# Side-chain changes in a minibinder against a cyanobacterial S1 peptidase

The binder covered a surface of peptidase S1 from Cyanobacteriota built mostly from loops, with one short helical stretch. Exposed leucine, proline, phenylalanine and isoleucine side chains lay beside polar groups and several acidic residues. All structures and binding outcomes described here were computational estimates, and none was measured.

Target sequence: MSLGLPKFLQRISIAVLSISIAPLVTSANETSHFGTLRVTADEPAIAAGYTGGSLSLPLAIANRDREGNLCLGFGDPLPDYQLVLDRSFANLSLVVDSGGRDTTLVVRGPRDAIVRCADDSEDGTDAVLVASDWEPGTYDIWVGAIEPGVQWSYTLSIVP

Starting binder, 91 residues: QIFDFKGISKERFEEAAELFEDGPIELSDEEKEDIQKKSPLLQKFAKYMKENRGKTKKEKKKGKKQRKDFAKFVNIHLSYLSKLKKIEESQ

In the starting model, the binder's fourth helix ran past target Pro58, Leu70, Leu72 and Ile146 and presented lysines to target Asp119 and Asp120. Its third helix lay against target Phe74, Glu147 and Pro148, while its second met target Ser54, Leu55 and Ala60. Each mutant was made from, and compared with, the best design up to that point, called the parent sequence.

## L42V+K68A+A71G

The L42V+K68A+A71G mutant was a poorer predicted binder than the starting sequence. Binder Leu42 had rested on target Phe74 and Pro148, and binder Ala71 on target Ile146. Binder Lys68 had combined nonpolar packing with salt bridges to target Asp119 and Asp120. The mutant could not be placed reliably. Lost packing, lost charge or a helix loosened by glycine could each have contributed.

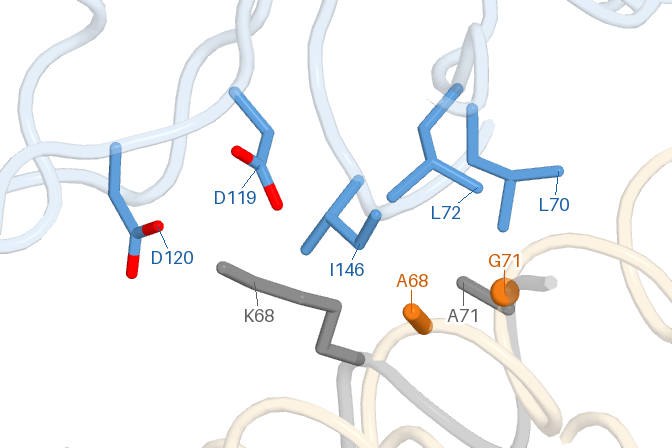
K68A+A71G near target Leu72, Asp119, Asp120 and Ile146, with old side chains in gray, new ones in orange and target residues in blue. Each close-up shows one of several predicted models, with close polar atoms joined by dashes; the text counts only contacts that most of the models share.

## K64R+K72R+L78R

With K64R+K72R+L78R, all in helix 4, the modelled interaction became weaker. Binder Lys64 had formed a salt bridge with target Asp120, binder Lys72 had lain against target Leu72, and binder Leu78 had grazed target Ser56. Arginine preserves lysine's charge but has a broader tip, which may have fitted less well. No dependable complex emerged to distinguish the three changes.

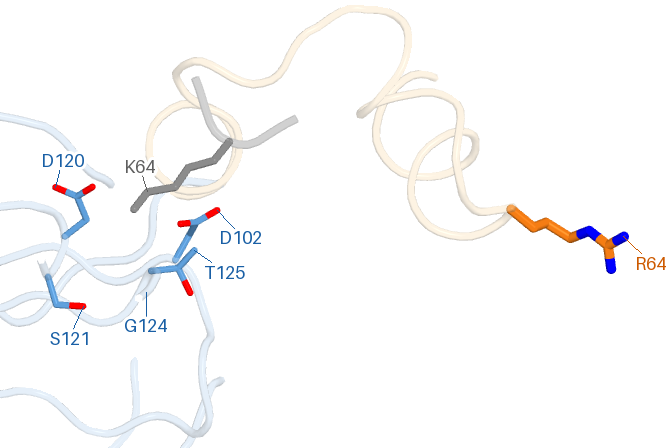
K64R overlaid on the parent's pose, near target Asp102, Asp120 and Gly124.

## P24V+R67Q+V74I

The P24V+R67Q+V74I mutant came out behind in the prediction. The replaced binder residues had made only glancing contacts: loop residue Pro24 with target Ile61 and Asn63, Arg67 in helix 4 with target Asp102 and Ile146, and Val74 in that helix with target Phe74. The mutant's placement was uncertain, and these contacts did not explain the loss.

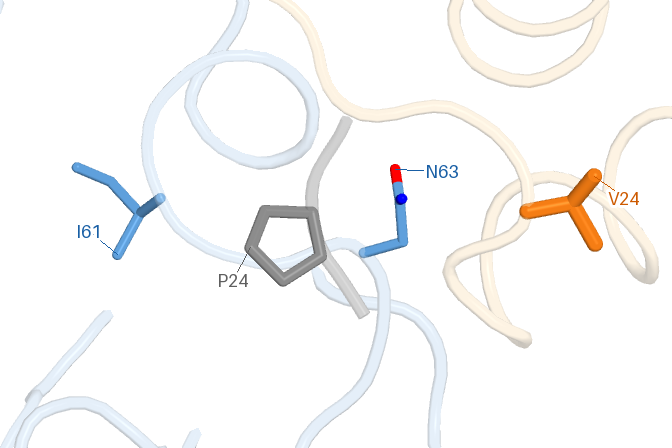
P24V superimposed on the parent's pose, beside target Ile61 and Asn63.

## K50Y

On its own, K50Y weakened the modelled interaction. Binder Lys50, in helix 3, had only brushed target Glu147, and the mutant had no well-defined binding position. Because opposite charges attract without close contact, a neutral tyrosine may have sacrificed some attraction to this acidic residue.

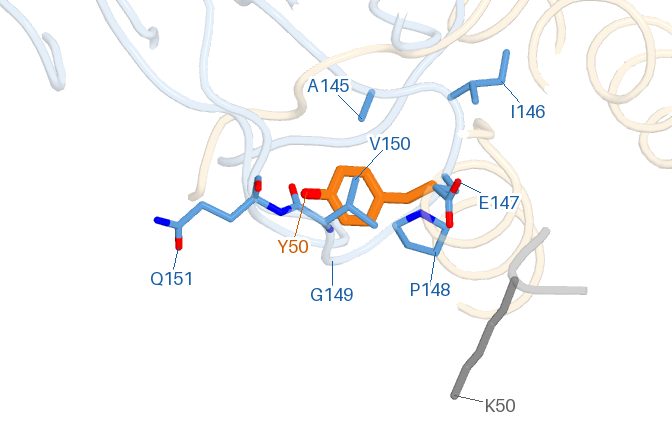
K50Y laid onto the parent's pose, beside the target segment from Ala145 to Gln151.

## P24T+K64E

Combining P24T+K64E gave a poorer predicted binder. Binder Pro24 had scarcely reached the target, whereas binder Lys64 had paired with target Asp120 and hydrogen-bonded to the backbone of target Gly124. Glutamate would plausibly be repelled there, although the accompanying loop change and an unreliable model left the cause open.

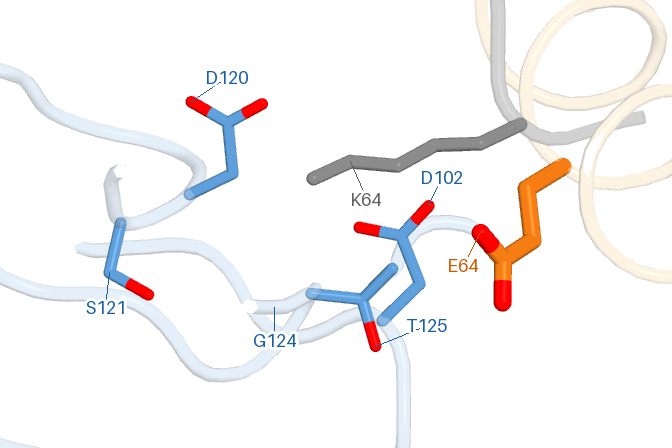
K64E with target Asp102, Asp120, Ser121, Gly124 and Thr125.

## A71L

The single change A71L fell behind the parent sequence in the prediction. The methyl group of binder Ala71 had fitted against target Ile146. No trustworthy arrangement was found with leucine, suggesting that there was little room for a larger side chain, even a hydrophobic one.

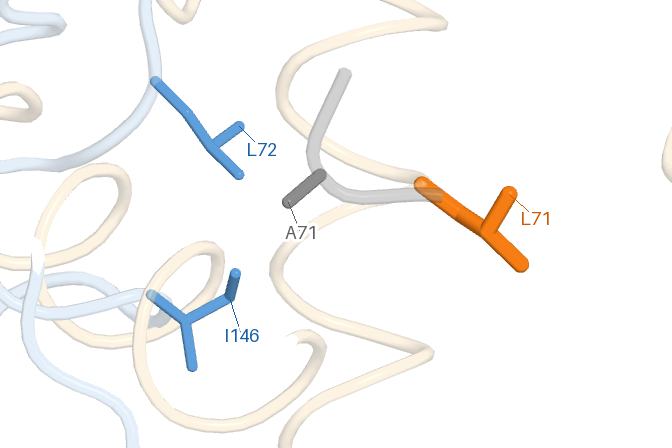
A71L overlaid on the parent's pose, near target Leu72 and Ile146.

## K60R+L78R

The modelled interaction was weaker for K60R+L78R. Binder Lys60, in helix 4, had sat near the like charge of target Arg101, a mismatch that arginine would preserve. Binder Leu78 had lightly touched target Ser56. Neither mutant containing L78R could be positioned with confidence, but that change was not tested alone.

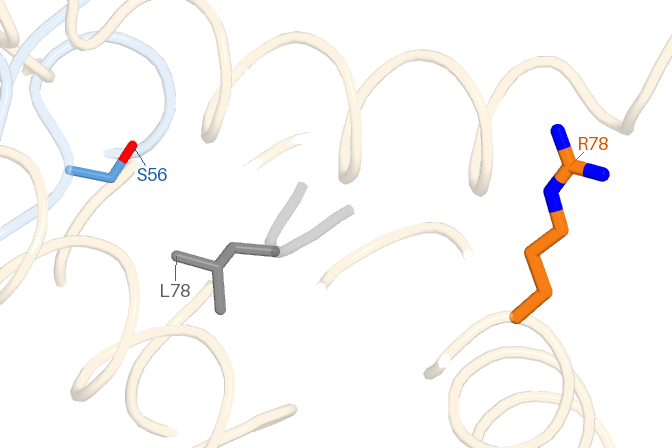
L78R superimposed on the parent's pose, beside target Ser56.

## F20N+M49N+N75L

The F20N+M49N+N75L mutant was a poorer predicted binder, so the starting design remained the parent sequence. Binder Phe20, in a loop, had contacted target Asn63, and binder Met49 had leaned on target Glu147. Binder Asn75 had hydrogen-bonded to target Ser56 and the backbone of target Gly73, which a leucine side chain cannot do. Losing any of these might explain the result, but the new geometry was uncertain.

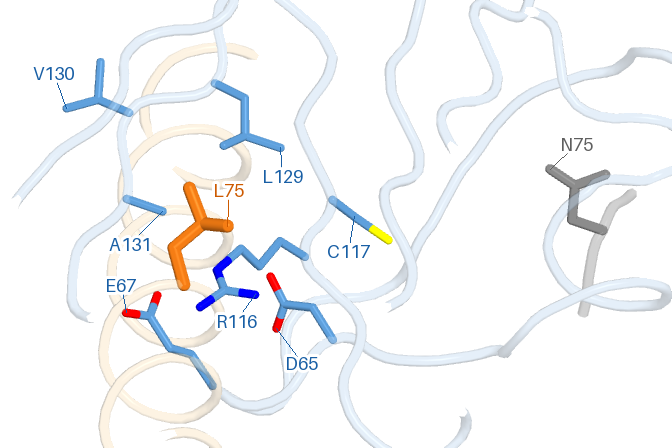
N75L with target Asp65, Glu67, Arg116, Cys117 and Leu129.

## A46K

With A46K, the modelled interaction became much stronger, and this mutant became the parent sequence. Binder Ala46, in helix 3, had hardly reached target Pro148, whereas the longer lysine packed against it. Elsewhere, binder Ala17 gained a backbone hydrogen bond to target Arg64 and contact with target Leu70, and binder Ile25 settled against target Leu59. Lysine's hydrocarbon stem suits a proline ring, but the distant gains suggested that the whole binder also sat better.

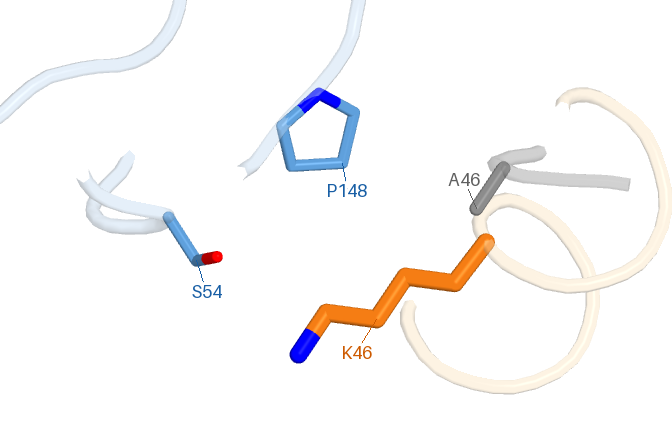
A46K with target Ser54 and Pro148.

## G23E+M49D

The G23E+M49D mutant came out far behind its new parent in the prediction. Binder loop residue Gly23 had shared a backbone hydrogen bond with target Arg64, and binder Met49 had covered target Ile146 and Glu147. No convincing complex was obtained. Glutamate may have restricted the loop's shape, while aspartate would shorten the packing side chain and bring negative charge near target Glu147.

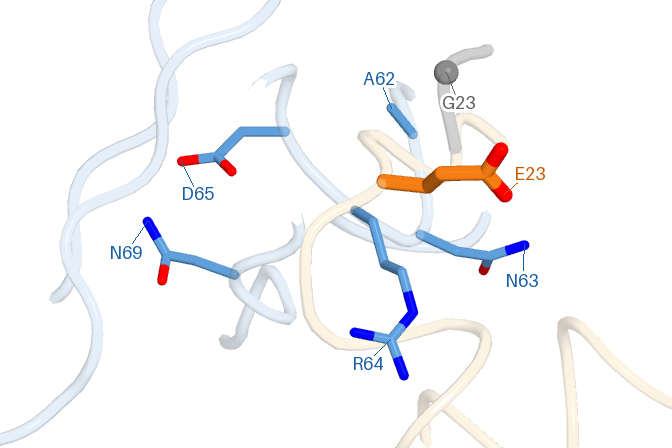
G23E laid onto the parent's pose, near target Asn63, Arg64 and Asp65.

## N75H+S79I

The pair N75H+S79I produced a far better predicted binder and was carried forward with A46K. Binder His75 kept asparagine's hydrogen bonds to target Ser56 and Gly73 and its packing against target Pro58, Leu72 and Phe74. It also packed against its hydrogen-bond partners. Binder Ile79 traded serine's hydrogen bond to target Asn63 for packing against target Pro58, Leu59 and Asn63.

Binder Phe45 shifted from target Phe74 to Ile146 and Glu147, while binder Ala17 and Lys32 lost contacts with target Leu70 and Ala60, respectively. Fuller coverage around target Pro58 probably outweighed those losses, though neither change could be credited alone.

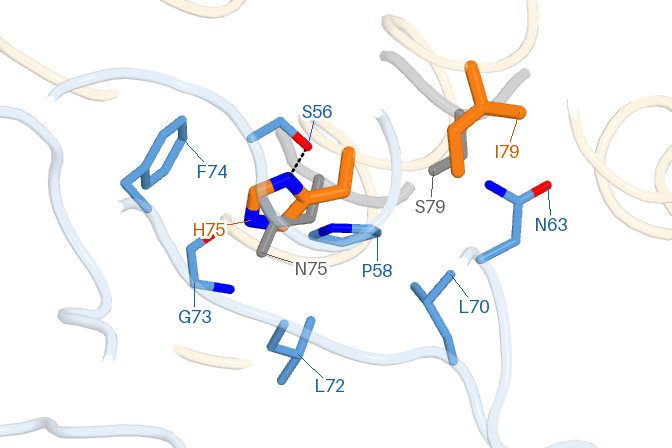
N75H+S79I among target Ser56, Pro58, Asn63, Leu72, Gly73 and Phe74.

## A17I

The A17I change left the modelled interaction about the same and was not retained. In this parent, binder Ala17 in helix 1 only skimmed target Arg64, and isoleucine did likewise. The added bulk apparently found nothing more to cover.

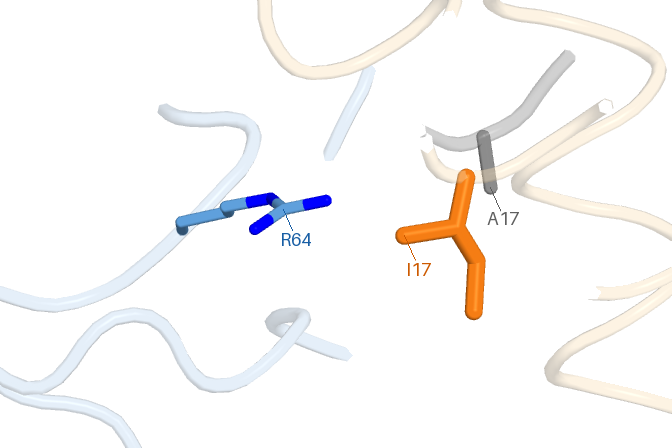
A17I beside target Arg64.

## E33I

In the prediction, E33I finished roughly level with the parent sequence, which was kept. Both glutamate and isoleucine at this helix 2 position made marginal contact with target Leu55, and binder Ile79 lost its packing against target Pro58. Merely placing a hydrophobic residue near another brought no evident benefit.

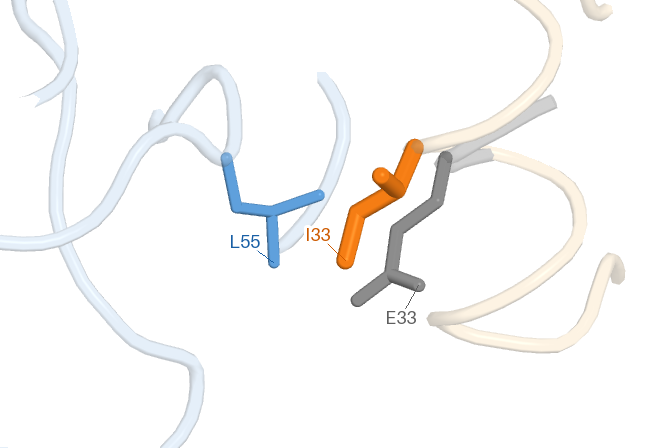
E33I beside target Leu55.

## H75N+I79T

The modelled interaction weakened greatly with H75N+I79T. Binder Asn75 retained the hydrogen bond to target Ser56 and contact with target Pro58, but lost histidine's interactions with target Leu72, Gly73 and Phe74. The smaller binder Thr79 only just reached target Leu59 and Asn63. This supported the inference that these two positions together benefited from fuller packing.

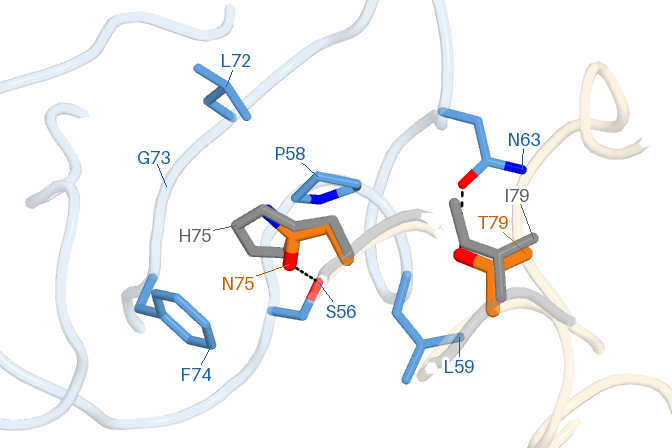
H75N+I79T among target Ser56, Pro58, Leu59, Asn63 and Phe74.

## E14Q+L42F+F45Y

The E14Q+L42F+F45Y mutant came out ahead in the prediction, and all three changes were kept. Binder Phe42 reached target Phe74 and Pro148, where leucine in the parent had met only the former. Binder Tyr45 moved its packing from target Ile146 and Glu147 to that same pair and hydrogen-bonded to the backbone of target Ile146.

Binder position 14, in helix 1, made no consistent contact before or after. Binder Lys46 lost its packing against target Pro148, as did binder Ile79 against target Leu59. The aromatic changes offered the likeliest explanation for the gain, but their contributions were not separated.

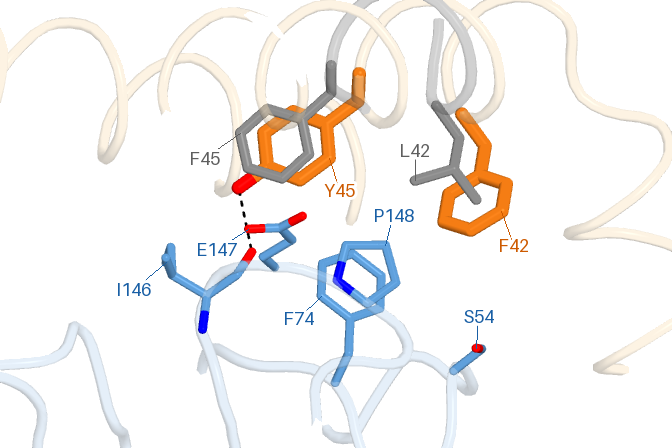
L42F+F45Y with target Phe74, Ile146, Glu147 and Pro148.

## The resulting design and the target's preferences

The best design carried E14Q+L42F+F45Y+A46K+N75H+S79I and was a far better predicted binder than the starting sequence.

Final sequence: QIFDFKGISKERFQEAAELFEDGPIELSDEEKEDIQKKSPLFQKYKKYMKENRGKTKKEKKKGKKQRKDFAKFVHIHLIYLSKLKKIEESQ

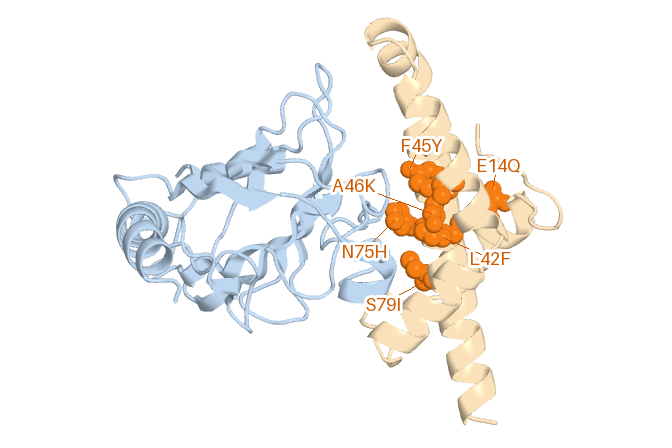
The whole final complex, with the target in pale blue, the binder in pale orange and side chains differing from the start as orange spheres.

The predictions favored close packing over the target's exposed nonpolar residues, combined with hydrogen bonds to its loop backbones. In binder helix 4, this meant a polar ring at position 75 together with a branched hydrophobic residue at 79, around target Pro58. In binder helix 3, aromatic residues at 42 and 45 suited target Phe74 and Pro148, with tyrosine at 45 also supplying a hydrogen bond. Lysine was strongly preferred to alanine at binder position 46, although its direct packing did not persist.

The favored models also matched the target's acidic residues with positive side chains: binder Arg53, Lys64, Arg67 and Lys68 paired with target Glu147, Asp120, Asp102 and Asp119, respectively. The predictions argued against enlarging binder Ala71 to leucine or replacing binder Lys50 with tyrosine. Less directly, combined changes argued against acidic residues at binder positions 23, 49 and 64, arginine at 78, and smaller side chains at 75 and 79. Isoleucine at the peripheral binder positions 17 and 33 offered no predicted advantage.